Biochemist: The target is a DUF982 domain-containing protein from Shinella, possibly just one domain of it, and the binder is a nanobody.

Target sequence: MKRGQWSEPVTFETQRHGQYRTIASAEEAAGVLIGQWPREDGKALRKACKACLDALEGLGDAETARRAFLRAADEAKVYTCDRDEMPTVRPGED

Starting nanobody: QVQLVESGGGLVQAGGSLRLSCTASGRINSRYMMAWFRQAPGKERDRVSAILLAGGLPWYHDSVKGRFTISRDNAKNTVYLQMNSLKPEDTAVYYCAAIELAGSYDGKFYYYWGQGTQVTVSS

The predicted pose of the binder on its target:
């Protein structure tokens, strides 16, 4: 199991239009954020990087990193897709 | 406050291998990403590979995936780029970078850059 495993995966559109990738952990999310992320800065991007690092170091909750990743995707205008067509979480989920 | 020294560049024939090293000194810690970039003449600097010092899966640009491997030795504050199956299109100056990811919340990411090391792949 990858470090920071999430209960629900996230599917997002990569920088290649029409190409999607699915990730399910803070470890995978950190890799995406440090790779070819569309933005070089941003408040949500920095919070997502911190949340992922915290989860990887055992200082933070994996689901917090998931929510932060979704907010970074929204900031960067990266399309996310889930079962309910809601890229964030239902009320009461992290 | 972070200084980076690259080594390992050179001239190699297509199909060959090189291993680049980048040693960091100064105020570097687990909240940093380290990365390799490259810049060919007349082109913009492109990210080649990246790795978090805290651990996790490294990232690779599609053009090098399966041929290049990034690794880290945190005890030596060193990252490596093992470059196999080199092609003439890999010819570039390769730069090491260090980026603090969890620092100031009111600023941009700040990059520390090495001076670069030339990699030339002849056909």
């Amino acid at each position: 199991m990858k470090r920071g495993q999430w209960s629900e995966p996230v599917t997002f559109e990569t920088q290649r239009h029409g190409q999607y990738r699915t990730i399910a952990s803070a470890e995978e999310a950190a890799g995406v954020l440090i790779g070819q992320w569309p933005r070089e800065d941003g408040k949500a991007l920095r919070k997502a990087c911190k949340a992922c690092l915290d989860a990887l170091e055992g200082l933070g909750d994996a689901e917090t990193a998931r929510r932060a990743f979704l907010r970074a995707a929204d900031e960067a205008k990266v399309y996310t897709c889930d079962r309910d067509e809601m890229p964030t979480v239902r009320p009461g989920e992290d | 406050q972070v200084q980076l020294v690259e080594s390992g560049g050179g001239l190699v024939q297509a199909g060959g291998s090189l291993r680049l090293s980048c040693t960091a000194s100064g105020r570097i810690n687990s909240r940093y990403m380290m990365a390799w970039f490259r810049q060919a003449p007349g082109k913009e600097r492109d990210r080649v590979s990246a790795i978090l010092l805290a651990g996790g899966l490294p990232w690779y640009h599609d053009s090098v995936k399966g041929r290049f491997t990034i690794s880290r030795d945190n005890a030596k504050n060193t990252v490596y780029l093992q470059m196999n199956s080199l092609k003439p299109e890999d010819t570039a100056v390769y730069y090491c970078a260090a980026i603090e990811l969890a620092g100031s919340y009111d600023g941009k990411f700040y990059y520390y850059w090495g001076q670069g090391t030339q990699v030339t792949v002849s056909s």

Where do they meet?

Structural biologist: On a mostly helical surface, where the target's hydrophobic I34 and L53 lie among its charged E40, D41, R46, K50 and E57. Numbering runs sequentially along each chain, without an antibody scheme. Every structure and outcome here is predicted, not measured.

Biochemist: The first trial is Y111R, at a CDR3 tyrosine with no stable target contact. How does it stack up against the starting sequence?

Structural biologist: Behind it in predicted binding, so the start remains the parent sequence, our best so far. The variant cannot be placed reliably on the target, leaving the cause unclear.

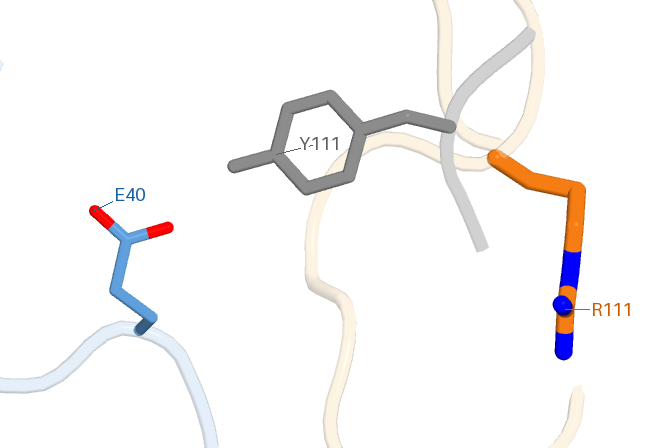
Y111R is overlaid on the earlier pose near target E40, with the old side chain gray, the new one orange and the target blue. Here and below, any dashes link polar atoms that lie close in one sampled model; the discussion ignores those that don't recur across predictions.

Biochemist: Next come S30Y in CDR1 and G103R and G107K in CDR3. The serine hydrogen-bonds to target E57, and both glycines graze target R46. Does this variant lose affinity?

Structural biologist: Yes, the predicted loss is large, and no dependable arrangement emerges. Added bulk, or positive charge near the target's arginine, may be responsible.

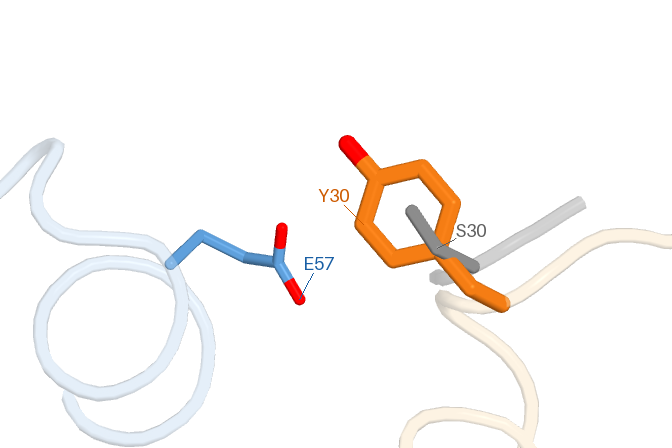
S30Y is shown with target E57.

Biochemist: Give me a call on L52F, L57F and Y111F: keep, cut or indifferent? In CDR2, L52 rests on target I34 and L57 brushes target E27.

Structural biologist: Cut; modelled binding worsens. The placement is uncertain, so crowding by the CDR2 rings is only a guess.

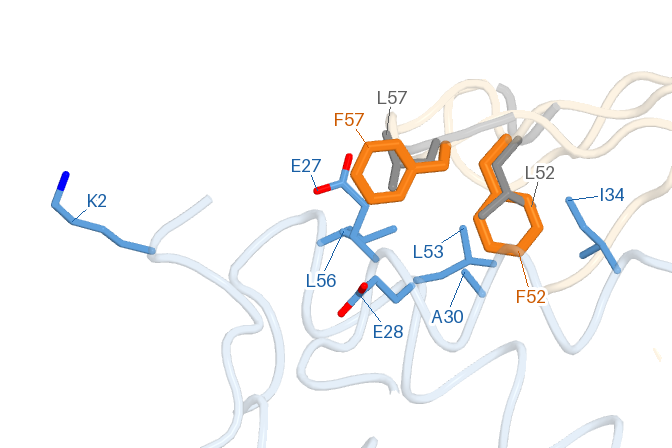
L52F and L57F appear with target residues including E27, A30 and I34.

Biochemist: Does A54L with Y105D favour binding or disfavour it? A54 in CDR2 lies against target E57, while Y105 in CDR3 skims target R46.

Structural biologist: Favours it, by prediction, and this becomes the parent sequence. L54 reaches target L53 and L56 as well as E57, while D105 only grazes target K43. Extra hydrophobic burial is a plausible reason, though neither mutation is tested alone.

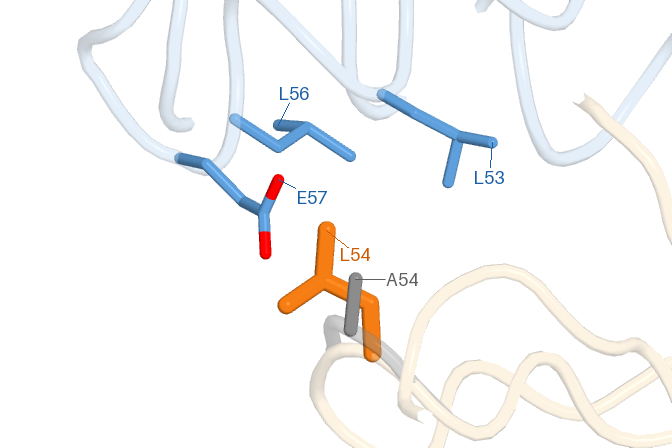
A54L is shown with target L53, L56 and E57.

Biochemist: L101 in CDR3 leans on target L53. Does L101F make a better or a worse binder?

Structural biologist: A better one, as computed, and the mutation joins the parent sequence. The ring retains target L53 and adds target A30, L33, I34 and C49. It probably fills a hydrophobic hollow between helices that leucine cannot span.

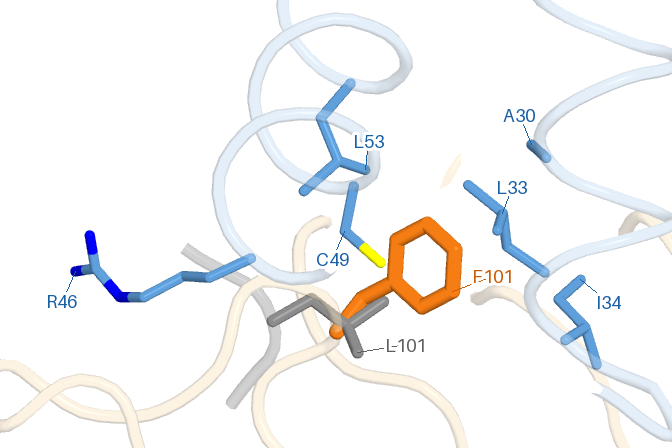
L101F appears among target A30, L33, I34, R46, C49 and L53.

Biochemist: How do L54A and F109L compare with the parent sequence? L54 covers target L53, L56 and E57; F109 in CDR3 covers target D41, L45 and R46.

Structural biologist: They fall behind in predicted binding. Alanine keeps target E57 and gains a backbone hydrogen bond to target R3, but misses the leucines. L109 scarcely reaches target E40 and D41. Lost packing at either position could explain it.

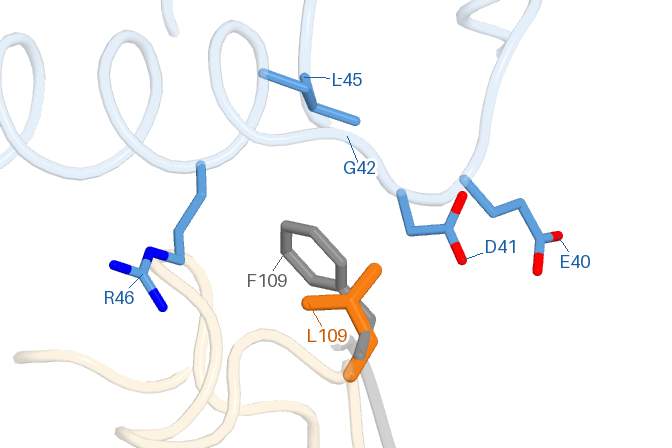
F109L is shown with target E40, D41, G42, L45 and R46.

Biochemist: Do F101H and D105G cost affinity? F101 occupies that hollow, and D105 now just brushes target R46.

Structural biologist: Yes, a great deal in the prediction, with no trustworthy pose. A polar histidine may suit the hollow poorly, although glycine could also loosen CDR3.

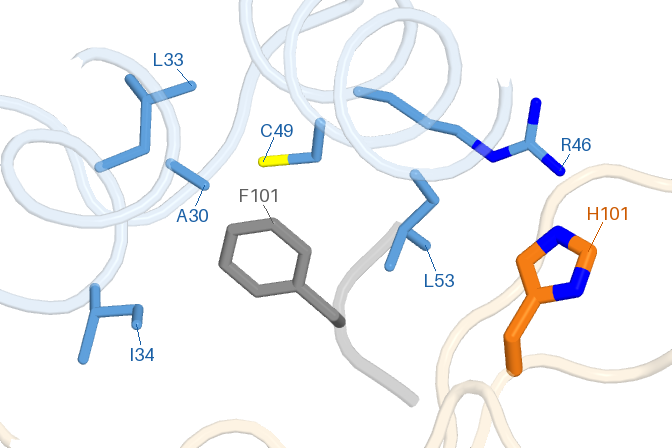
F101H is overlaid on the earlier pose among target residues including L33, I34, C49 and L53.

Biochemist: Keep, cut or indifferent on S104T with G107D, both in CDR3? The backbone of S104 hydrogen-bonds to target R46, and G107 lightly meets target G42 and R46.

Structural biologist: Cut; computed binding worsens sharply. Yet T104 keeps the bond, and D107 adds a backbone-to-backbone bond with target G42. The contacts don't explain the drop.

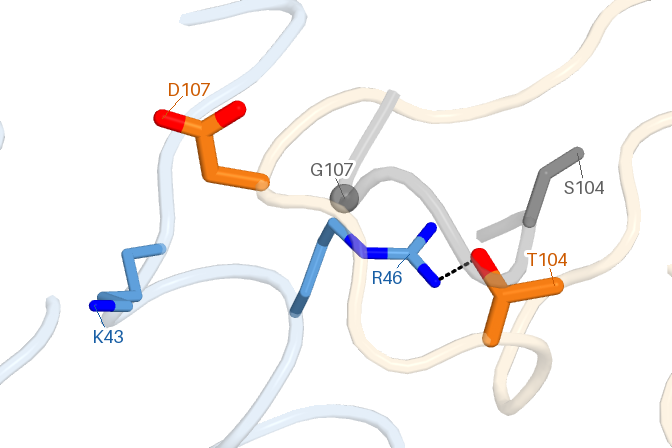
G107D and S104T appear with target K43 and R46.

Biochemist: Does pairing L54A with F101L favour binding? Both current residues touch target L53, with L54 extending to target L56 and F101 into the hollow.

Structural biologist: The model disfavours it. A54 makes only glancing contacts, and L101 holds just target L53. New backbone hydrogen bonds from CDR3 to target R46 apparently cannot replace the hydrophobic packing.

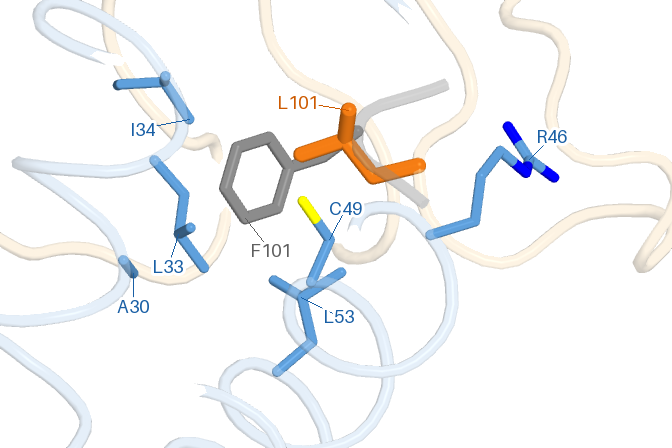
F101L is shown with target A30, L33, I34, R46, C49 and L53.

Biochemist: Better or worse with L57I, A102L and F109L? L57 now rests on target E27, A102 in CDR3 on target K50, and F109 on target D41, L45 and R46.

Structural biologist: A much worse binder is predicted. I57 and L102 keep those partners, but L109 retains only target R46, and F101 loses target L33. Poorer seating of CDR3 may be the cause.

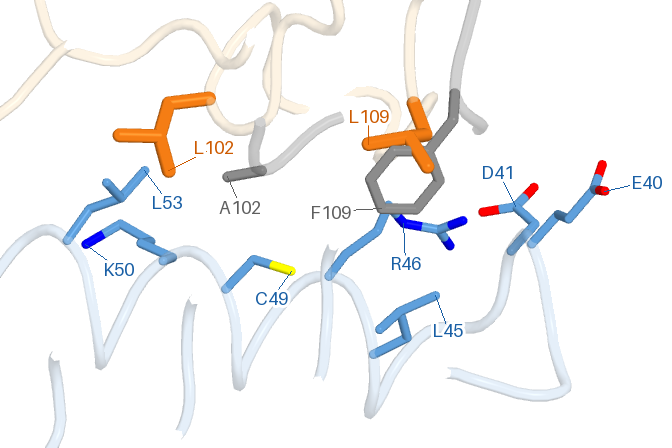
F109L and A102L appear with target residues including D41, L45, R46 and K50.

Biochemist: How does Y111R fare against the present parent sequence? The tyrosine still has no consistent partner.

Structural biologist: Behind it in modelled binding, although the arginine hydrogen-bonds to the backbone of target E40. Since it loses in both backgrounds, the tyrosine may support the binder's own loop.

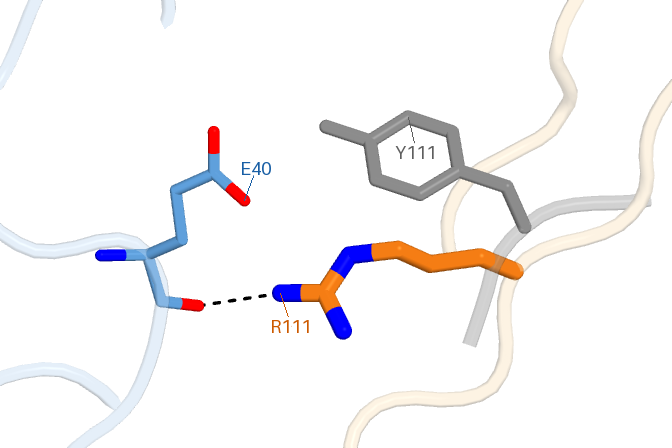
Y111R is shown with target E40.

Biochemist: Is affinity lost with M33V, L57V and P58K? M33 in CDR1 contacts target I34, L57 contacts target E27, and P58 in CDR2 has no lasting contact.

Structural biologist: No, predicted affinity rises, and all three enter the parent sequence. V33 keeps target I34, V57 shifts to target A30, and K58 grazes target I34. Framework R47 gains a hydrogen bond to the backbone of target G35, and the binder's G55 backbone gains one to target R3. Smaller side chains may let the surfaces settle together, but no single mutation can be credited.

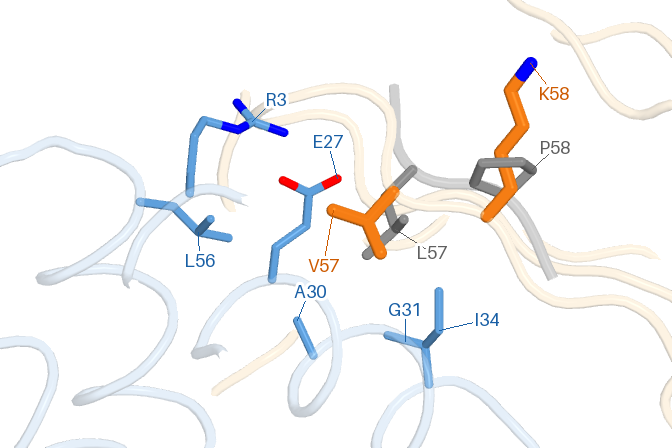
L57V and P58K appear with target residues including R3, E27, A30 and I34.

Biochemist: Your call on L54M, W59Y and A102W? L54 meets target L53, L56 and E57, and W59 in CDR2 covers target I34, G35 and Q36. A102 sits against target C49 and K50, its backbone bonded to target R46.

Structural biologist: Cut; expected binding is far weaker. Y59 keeps its partners and W102 touches more, but M54 loses target L56 and L52 loses target I34. The bulky W102 might shift the binder, though the mutations aren't separated.

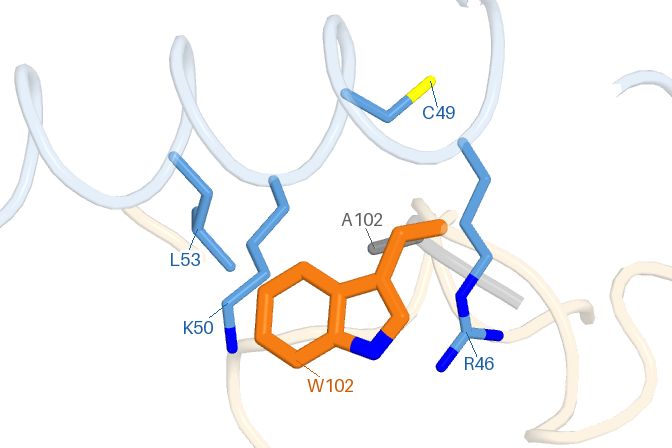
A102W is shown with target R46, C49, K50 and L53.

Biochemist: Do A50L and S104Q favour binding or disfavour it? A50 in CDR2 touches target I34, and S104 has its backbone bond to target R46.

Structural biologist: Strongly disfavour it, by prediction. L50 still meets target I34, but L52 no longer does; Q104 loses the bond, and F101 loses target L33. Either larger residue could be disturbing a close fit.

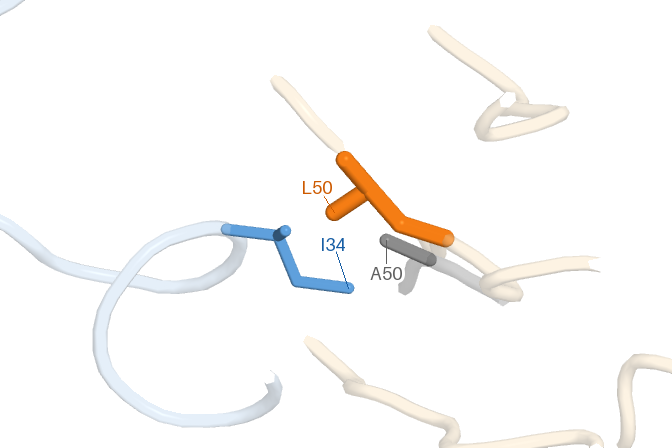
A50L appears beside target I34.

Biochemist: V33 lies on target I34, and V57 on target A30. Do V33A and V57I give a better or a worse binder?

Structural biologist: A far worse one, as modelled. A33 has no persistent contact, I57 moves to target E27, and the hydrogen bonds to target G35 and R3 disappear. Alanine may be too short, and isoleucine too long.

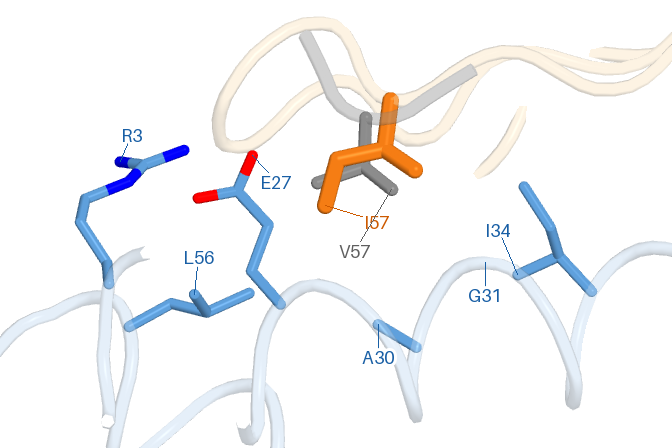
V57I is shown with target residues including R3, E27, A30 and I34.

Biochemist: How do V33M and L52F stack up against the parent sequence? Both existing residues touch target I34, and L52 also meets target L53.

Structural biologist: Far behind in predicted binding, without a reliable pose. Methionine is accommodated in earlier designs, whereas both variants containing F52 are hard to place, so I suspect the ring.

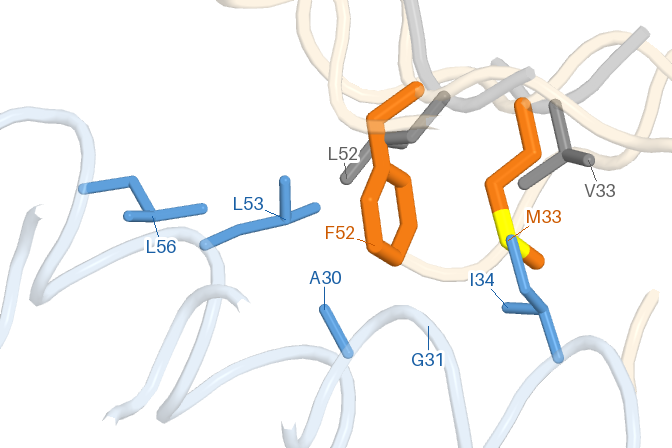
L52F and V33M appear with target A30, G31, I34, L53 and L56.

Biochemist: Does V57I with F101L lose affinity? V57 and F101 share target A30, and the ring spans the hollow.

Structural biologist: Yes, computed affinity falls. I57 again moves to target E27, L101 reaches only target L53, and both L52 and W59 lose target I34. That fits the earlier preference for phenylalanine, though isoleucine may contribute.

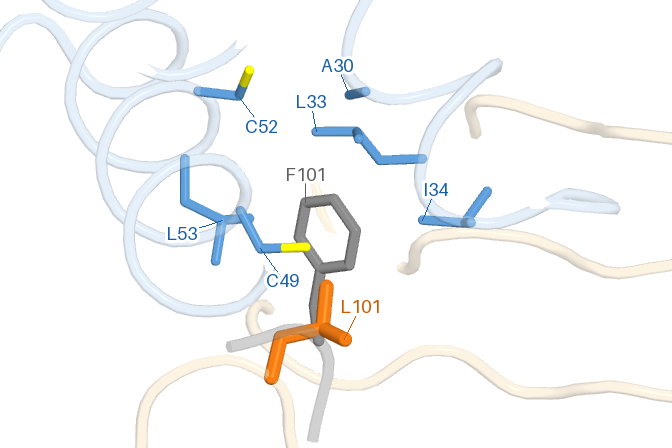
F101L is shown with target A30, L33, I34, C49, C52 and L53.

Biochemist: Keep, cut or indifferent on G55P in CDR2 with S104T? The existing backbones hydrogen-bond to target R3 and R46, respectively.

Structural biologist: Cut; predicted binding drops steeply. P55 keeps its bond and presses on target R3 and L56, but L54 loses target L56, L52 loses target I34, and T104 disengages. Proline may distort CDR2, although both variants containing T104 fare badly.

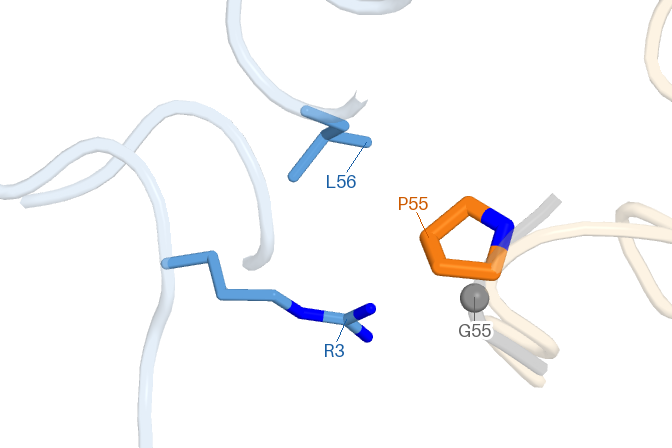
G55P appears with target R3 and L56.

Biochemist: N29 in CDR1 makes no regular target contact. Is the binder better or worse with N29D?

Structural biologist: Neither; predicted binding stays comparable, and the parent sequence is unchanged. Aspartate finds no steady partner either, which probably explains it.

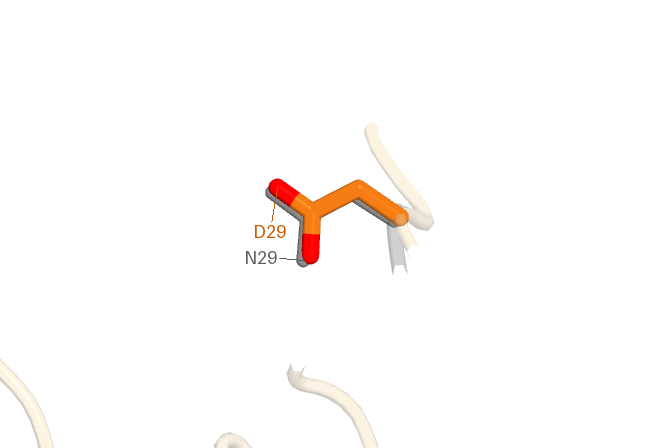
N29D is shown with no target residue near enough to draw.

Biochemist: Which design comes out best overall?

Structural biologist: The one carrying M33V, A54L, L57V, P58K, L101F and Y105D, which is predicted to bind far better than the start and has a confidently modelled interface.

Final nanobody: QVQLVESGGGLVQAGGSLRLSCTASGRINSRYVMAWFRQAPGKERDRVSAILLLGGVKWYHDSVKGRFTISRDNAKNTVYLQMNSLKPEDTAVYYCAAIEFAGSDDGKFYYYWGQGTQVTVSS

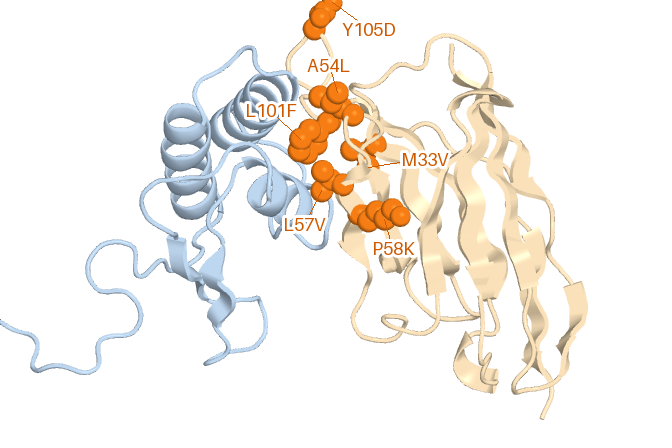
The final complex shows the target in pale blue and the binder in pale orange, with side chains that differ from the start as orange spheres.

Biochemist: So what does this target want from a binder?

Structural biologist: The predictions favour closely fitted hydrophobic packing around target I34 and L53. The clearest preference is phenylalanine at binder position 101, the only gain isolated by a single mutation.

Combined mutations suggest the rest. Binder position 54 suits leucine, reaching target L53 and L56, and position 57 suits a compact valine against target A30. The binder's V33, A50 and L52 surround target I34 with modest aliphatic side chains, while its aromatic W59 and F109 cover the neighbouring loop and helix. Hydrogen bonds come from binder R47 and the backbones of G55, A102 and S104.

The predictions disfavour variants that shrink binder F101, L54 or F109, enlarge its A50, L52, A102 or S104, or replace its loop glycines or Y111. An added hydrogen bond is no assurance of better predicted binding, especially when hydrophobic packing is lost.